# Shaping a nanobody against a cyclophilin-like domain

A lone tryptophan, the only one in its chain, marks the site considered here on a cyclophilin-like domain-containing protein from the Terrabacteria group. Around it, strands and loops present aromatic rings, threonines and a few charged side chains.

Target sequence: MYITVGDQTLTATFADNPSAEEFRALLDQGPVTVTMEDYGGFEKVGPLGAPLTRSDERITTQPGDIILYQGDQITIYYDTNTWTFTRLARIDDPSGLRELLGDGTVQVTFSLA

Starting nanobody sequence: EVQLLESGGGEVQPGGSLRLSCAASGFTLSEYQMSWYRQAPGKQREWVSVIDMDSFIDYAESVKGRFTISRDNAKNTLYLQMSSLRAEDTAVYYCTSIEIDPDRPRAGKRYWGQGTLVTVKP

The predicted pose of the binder on its target:
Amino acid sequence: MYITVGDQTLTATFADNPSAEEFRALLDQGPVTVTMEDYGGFEKVGPLGAPLTRSDERITTQPGDIILYQGDQITIYYDTNTWTFTRLARIDDPSGLRELLGDGTVQVTFSLA
Amino acid sequence: EVQLLESGGGEVQPGGSLRLSCAASGFTLSEYQMSWYRQAPGKQREWVSVIDMDSFIDYAESVKGRFTISRDNAKNTLYLQMSSLRAEDTAVYYCTSIEIDPDRPRAGKRYWGQGTLVTVKP
């Protein structure tokens, strides 16, 4: 999976669960662009635009985690938070992620190619 | 007024042990998500361990099996018991607290202590 912010593209690896499979299937239909905002000082969050099945677990997030919250919101974590989440993917190399995402609202594109 | 005060840092030999304390005031520690972070010279701050309101505990992989987080609700104090210390554990250790919305993680204010230095001698 690829994550594009501005002119930079990062690679990410899908999690092994039914929710991640549904997310992959969504991206197979084409790229998904989400307008994401800062939340809690640890994540960017925005509406996925389609509900996915939840595979919730108690998770302590790490920078680079791509999380589904309550089935309909997608998040990119740049710090830790412990809560009940569904992991969709993880960015392979999260170095510099906070700087890449910047402060405030950002558009993020998720794609298979 | 939330305040966090770390203590217990110092110099220790490789393989040694230290116990860090974080005295909390202005809030009830057991009602918050409490974490330890650390920052080595020239490195980014990194998460070490968490204990949440439901007594869920988790650790960074680099410290799992060597560090133990705990709290004493009567003293409103968070602890980090460190053992089998290594040179790479040398850092300033920070206590943090954050209030988490039970229905959704949200922009709760994260509070930081001043830090306590742990030095593992070469």

Residues are numbered sequentially along each chain, rather than by an antibody scheme. All structures and outcomes are computed predictions of the interface, with no experiment behind them. Each round compares a variant with the working design, the best-ranked sequence so far.

## CDR2 and the far end of CDR3

Round 1 makes the CDR2 substitution D52E, which is predicted to leave the nanobody a far poorer binder than the starting design. D52 forms a salt bridge with target R58. Glutamate keeps the charge but adds a methylene group, and the variant cannot be placed reliably on the target. The bridge may depend on the shorter reach of aspartate, though there is no trustworthy geometry to confirm this.

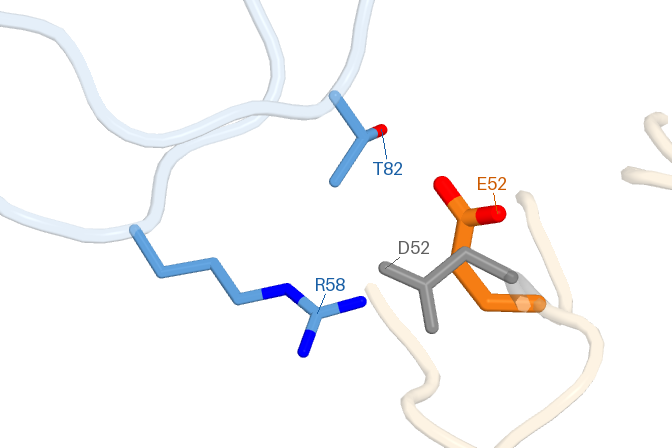
D52E beside target R58 and T82, with the old side chain gray, the new one orange and target residues blue. The close-ups each come from a single predicted structure, whose polar contacts are dashed; some don't hold up in repeat predictions, and the text doesn't count them.

In round 2, the CDR3 variant A107W, modelled in complex with the target, is seemingly no different as a binder. Alanine only grazes target Y39 and G40. Tryptophan rests against Y39, but binder R104 loses its contact with that ring, so gain and loss may cancel. Alanine stays.

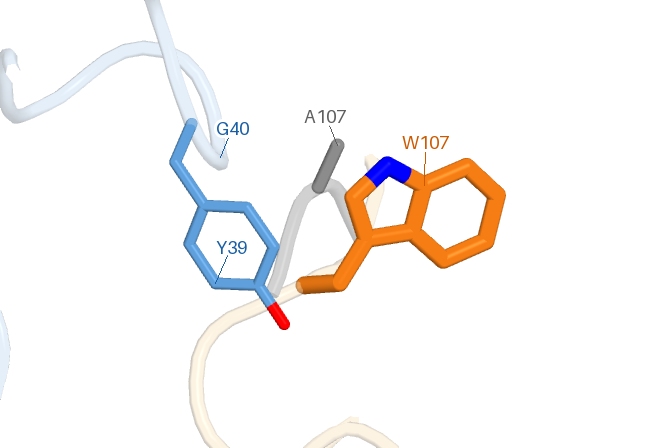
A107W with target Y39 and G40.

Carrying R110Q in CDR3, the nanobody of round 3 is expected to attach about as firmly as before. Arginine hydrogen-bonds to the backbone of target T80, whereas glutamine finds no lasting partner. In the binder's framework, Y37 loses its bond to target D79 and W47 its contact with target Q62, while V50 settles against target T82. That new contact may offer some compensation. R110 is retained.

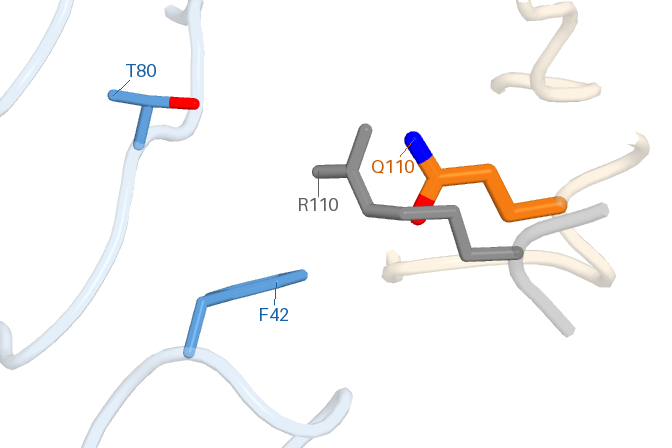
R110Q with target F42 and T80.

Round 4 tries F56D in CDR2, which is predicted to give a poorer binder than the working design. The phenyl ring lies against target R58 and T82, and with aspartate no dependable arrangement of the complex emerges. An acid near an arginine looks attractive, but binder D52 and D54 already pair with R58. A third acid probably cannot replace the ring's broad surface.

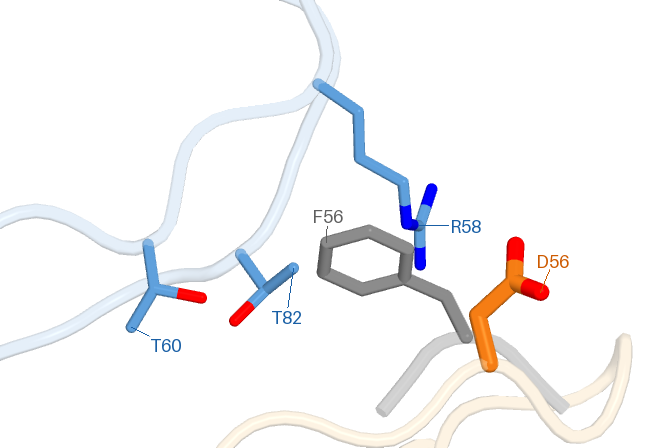
F56D with target R58, T60 and T82.

In round 5, the modelled CDR3 variant G108I is seemingly a stronger binder. Glycine scarcely reaches target G40, while isoleucine sets a hydrophobic side chain against target Y39. Elsewhere, binder Q33 and D101 gain hydrogen bonds to target T82 and Y39 respectively, and binder R110 meets target F42. The branched side chain may therefore steady the loop as well as cover a ring. G108I enters the working design.

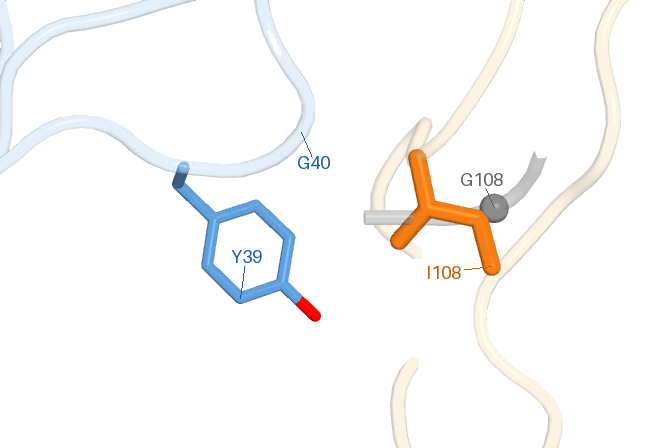
G108I with target Y39 and G40.

With P105G in CDR3, the nanobody of round 6 is expected to attach more firmly. Proline leans on target W83, whereas glycine makes a backbone hydrogen bond to target N81. Binder I100 takes over the contact with W83, although binder Q33 loses its recently gained bond to target T82. Removing the proline ring plausibly frees the backbone to fit the surface better. P105G is carried forward.

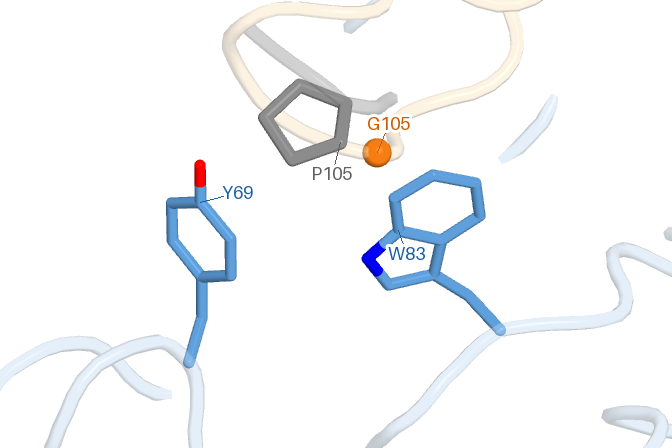
P105G with target Y69 and W83.

Round 7 combines F56N and R110F, which together are predicted to leave a far poorer binder. In the working design, F56 covers target R58 and T82. R110 now rests on target F42, forms a salt bridge with target D79 and hydrogen-bonds to both backbone and side chain of target T80. The variant has no reliable docked position, so the damage cannot be divided between the substitutions. Neither is kept.

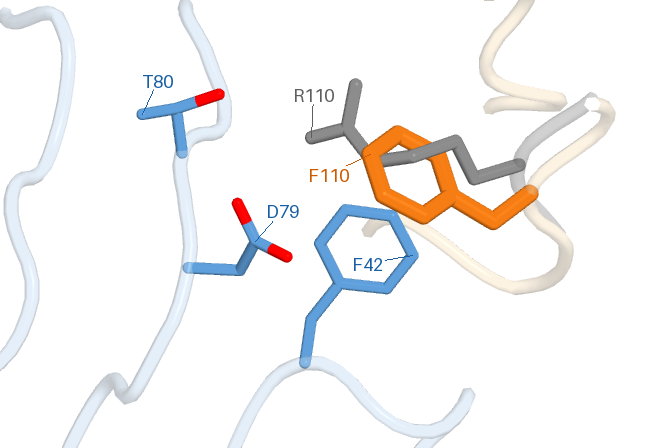
R110F with target F42, D79 and T80.

In round 8, the CDR2 variant I57L, modelled with the target, appears to bind much as before. Neither isomer makes a persistent target contact, which probably explains the indifference. Isoleucine remains.

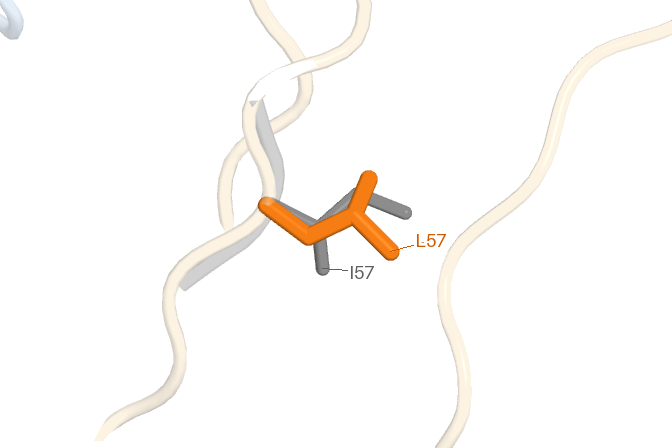
I57L, with no target residue near enough to be drawn.

## The aromatic surface and its margins

Carrying I98V and D101I in CDR3, the nanobody of round 9 is expected to hold the target more firmly. Valine preserves the contact that I98 makes with target F42. At position 101, a hydrogen bond to target Y39 gives way to nonpolar contact with the same residue. Binder I108 withdraws from Y39, and binder R106 from target V45. Covering the tyrosine with a hydrocarbon may cost less than stripping water from an acid, but neither substitution is tested alone. Both join the working design.

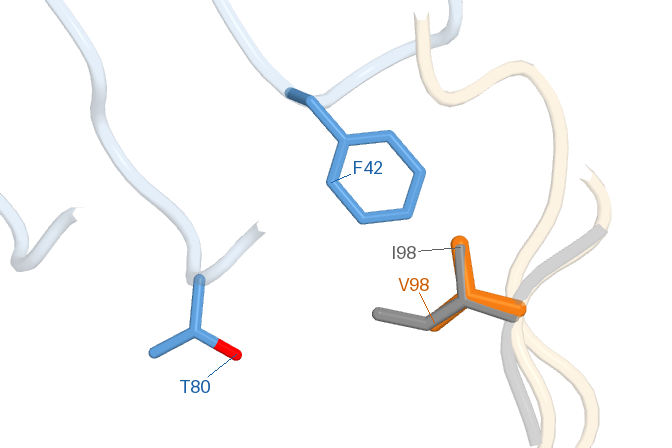
I98V with target F42 and T80.

Round 10 pairs V98L with R106F, also in CDR3, and is predicted to yield a poorer binder. Leucine still touches target F42 and also reaches target N81, which binder A107 no longer contacts. Phenylalanine keeps the contacts of R106 with target Y39 and Y69 but cannot form its salt bridge with target E43. This round alone cannot separate the two effects, and both substitutions are dropped.

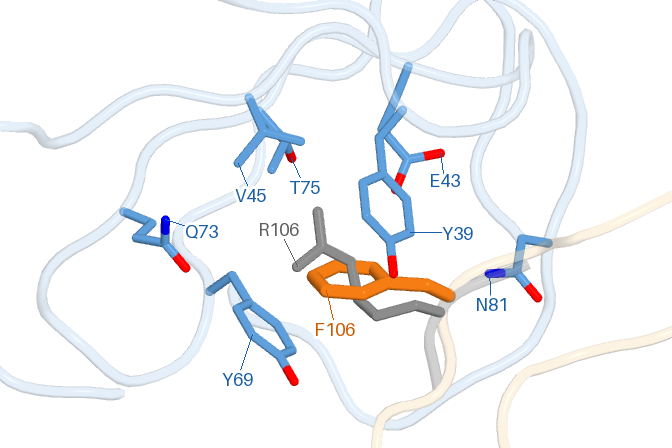
R106F among target residues including Y39, E43 and Y69.

In round 11, the modelled CDR2 variant M53L seems neither stronger nor weaker. Methionine only brushes target W83, and leucine has no stable contact, so little appears to be at stake. Methionine stays.

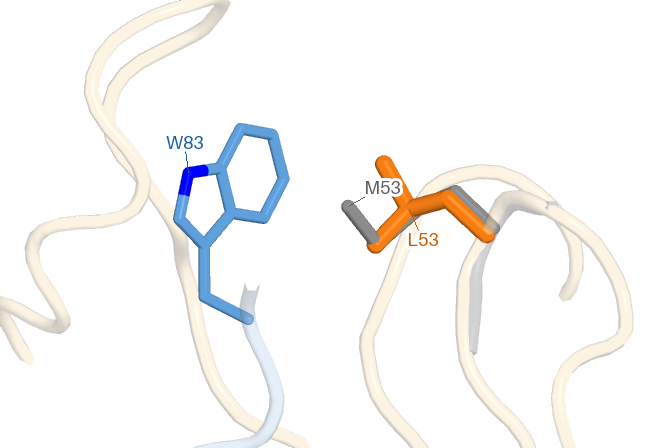
M53L with target W83.

With R104T in CDR3, the nanobody of round 12 is expected to attach with about equal firmness. Both residues hydrogen-bond to target Y69 through the binder's backbone, which probably makes the side chain a secondary matter. The working design keeps R104.

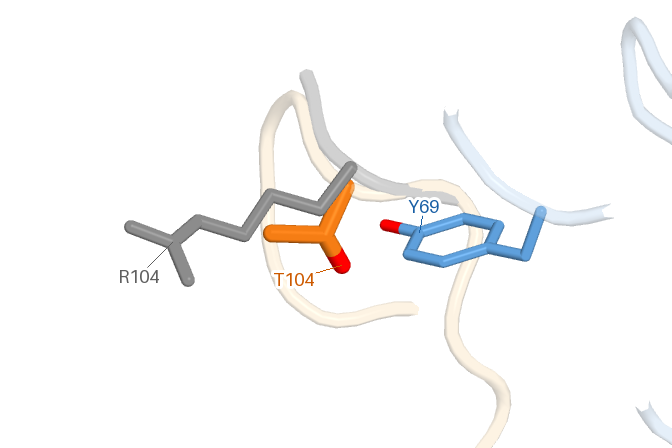
R104T with target Y69.

Round 13 makes I108V, which is predicted to leave binding essentially unchanged. By this stage isoleucine only skims target Y39, G40 and F42, and valine does the same. Both branch at the beta carbon, and the extra carbon of isoleucine appears to add little. I108 remains.

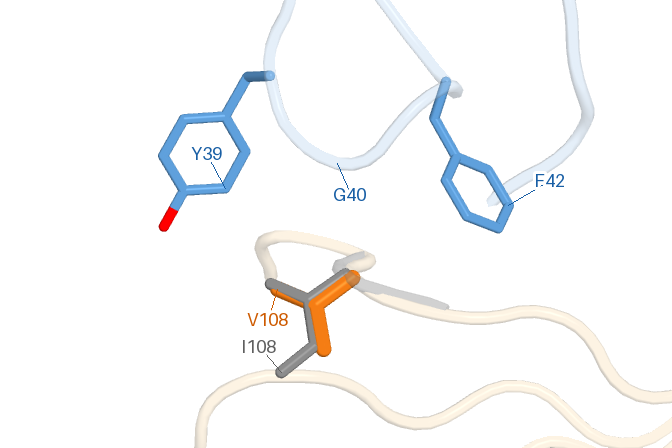
I108V with target Y39, G40 and F42.

In round 14, the variant with R106F alone, modelled in the complex, is seemingly a weaker binder. Contact with target Y39 and Y69 survives, but the salt bridge to target E43 disappears. Arginine can lie against aromatic rings while pairing with an acid, and phenylalanine does only the first job. The lost charge is the likely cause, and it could account for round 10 without any harm from V98L. R106 stays.

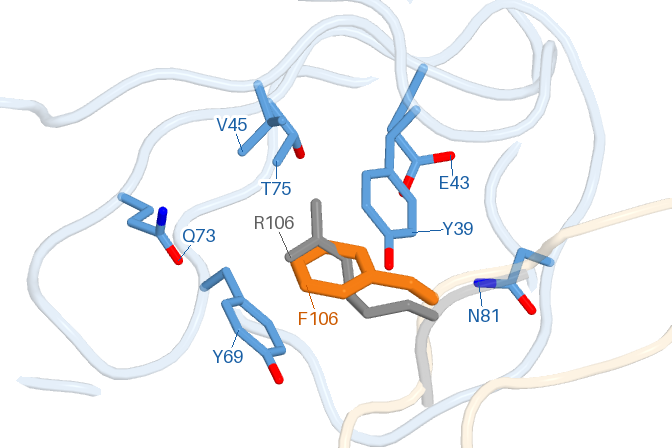
R106F with nearby target residues, including Y39, E43, V45 and Y69.

## Polar contacts and the CDR3 backbone

Carrying D58T in CDR2 and D103V in CDR3, the nanobody of round 15 is expected to attach about as firmly as the working design. D58 hardly meets target T60, whereas threonine both hydrogen-bonds to it and nestles against it. Position 103 stays at the fringe of target W83 with either residue. The contacts do not explain why the added bond brings no net gain, and the pair is set aside.

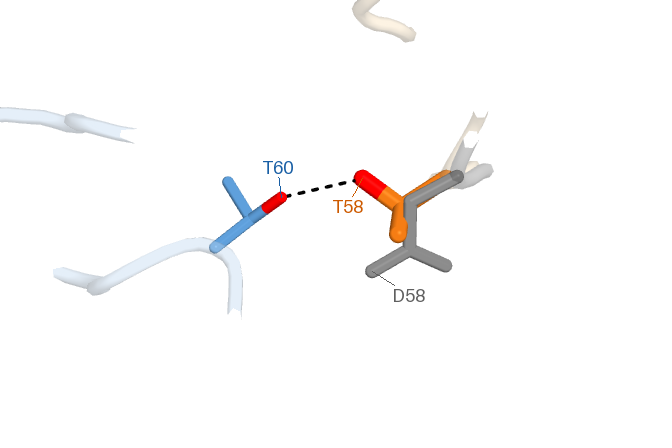
D58T with target T60.

Round 16 combines G105A and I108V, which are predicted to make a poorer binder. Alanine keeps the backbone bond to target N81 and adds contact with target W83 and F85, but binder I101 comes away from target Y39. Valine retains the light contacts of I108. Because I108V alone is neutral, G105A is the likelier cause, perhaps because its methyl group displaces the loop. Neither is adopted.

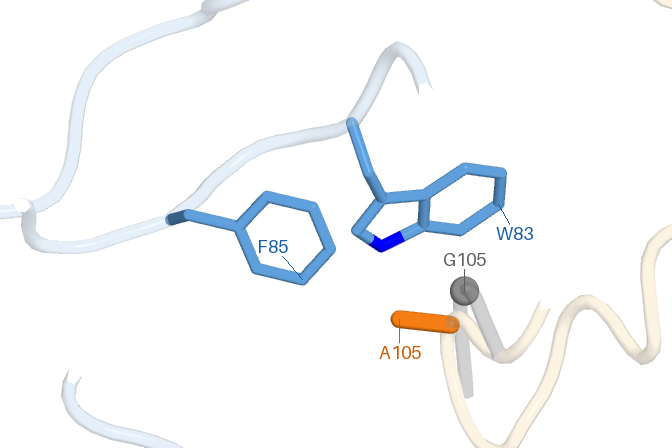
G105A with target W83 and F85.

In round 17, the modelled R110V variant is seemingly a far weaker binder. Valine still touches target F42 but loses the salt bridge to target D79 and the hydrogen bonds to target T80. The contrast with the neutral R110Q may reflect context: in round 3, arginine has only its bond to the target backbone to lose, whereas here it supports a fuller polar network. R110 is retained.

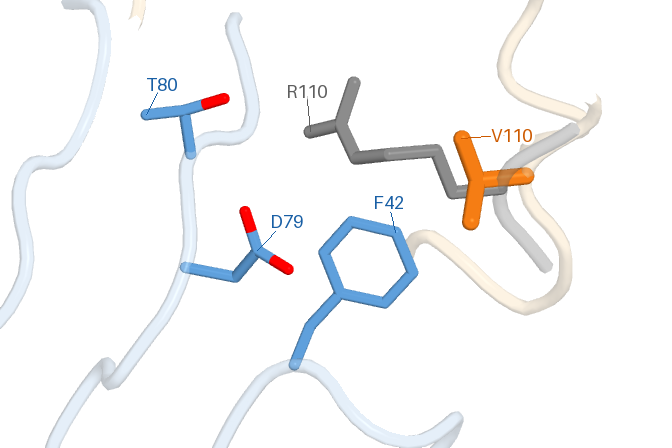
R110V with target F42, D79 and T80.

With D52W, the nanobody of round 18 is expected to attach less firmly. Tryptophan hydrogen-bonds to the backbone of target T82 and lies against T82 and W83, but these gains apparently do not repay the lost salt bridge with target R58. Together with round 1, this suggests that both charge and length matter here. Aspartate stays.

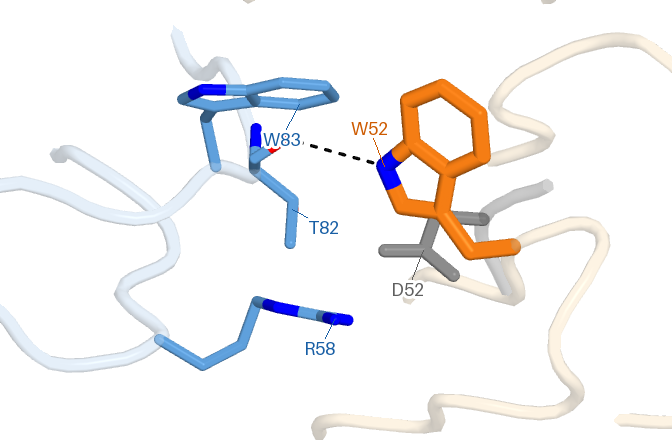
D52W with target R58, T82 and W83.

Round 19 makes I108G, which is predicted to leave a poorer binder than the working design. Glycine remains marginally in touch with target G40 and F42 but no longer reaches target Y39, and binder A107 loses contact with target N81. Since the direct contacts of I108 are slight, its value may lie in shaping the loop, a job valine could also do. Isoleucine is kept.

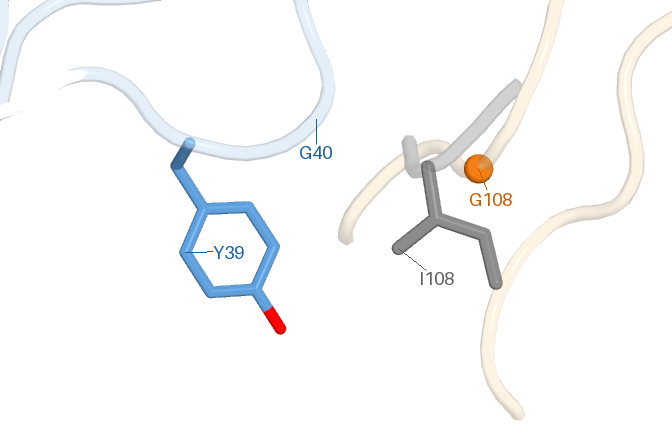
I108G with target Y39 and G40.

## The whole interface

The best design of the series carries I98V, D101I, P105G and G108I. It is predicted to bind far better than the start, and its interface is modelled with confidence.

Final sequence: EVQLLESGGGEVQPGGSLRLSCAASGFTLSEYQMSWYRQAPGKQREWVSVIDMDSFIDYAESVKGRFTISRDNAKNTLYLQMSSLRAEDTAVYYCTSVEIIPDRGRAIKRYWGQGTLVTVKP

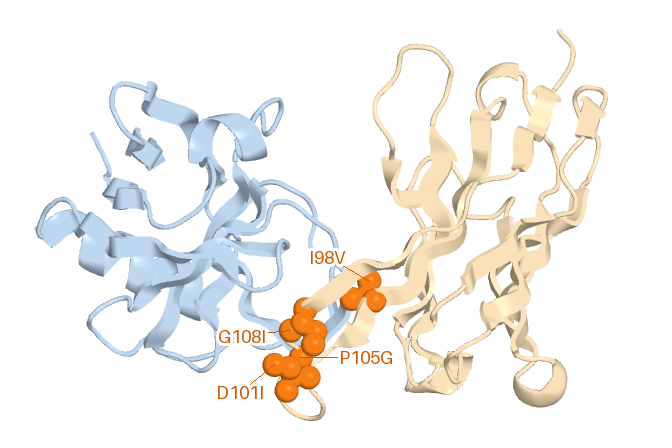
The final complex, with the target pale blue, the binder pale orange and side chains that differ from the start as orange spheres.

The predictions favor a binder that answers the site's charges. Target R58 pairs with binder D52 and D54 and is covered by the ring of binder F56. Target E43 and D79 take arginines at binder positions 106 and 110, which also lie against aromatic rings. Binder Q33, Y37 and W47 add contacts around the target's threonines, although, like D54, they are never varied.

Over the aromatic surface, the favored design places aliphatic side chains: binder V98 on target F42, I100 on target W83 and I101 on target Y39. CDR3 fares best with glycine at 105 and a beta-branched residue at 108. Binder positions 53, 57, 58, 103, 104 and 107 tolerate the substitutions tried, without predicted benefit.

The predictions argue against a longer or bulkier residue at binder position 52, an acid in place of the ring at 56, proline or probably alanine at 105, and glycine at 108. They also disfavor hydrophobic replacements for the arginines at 106 and 110, even when contact with the target's rings is preserved.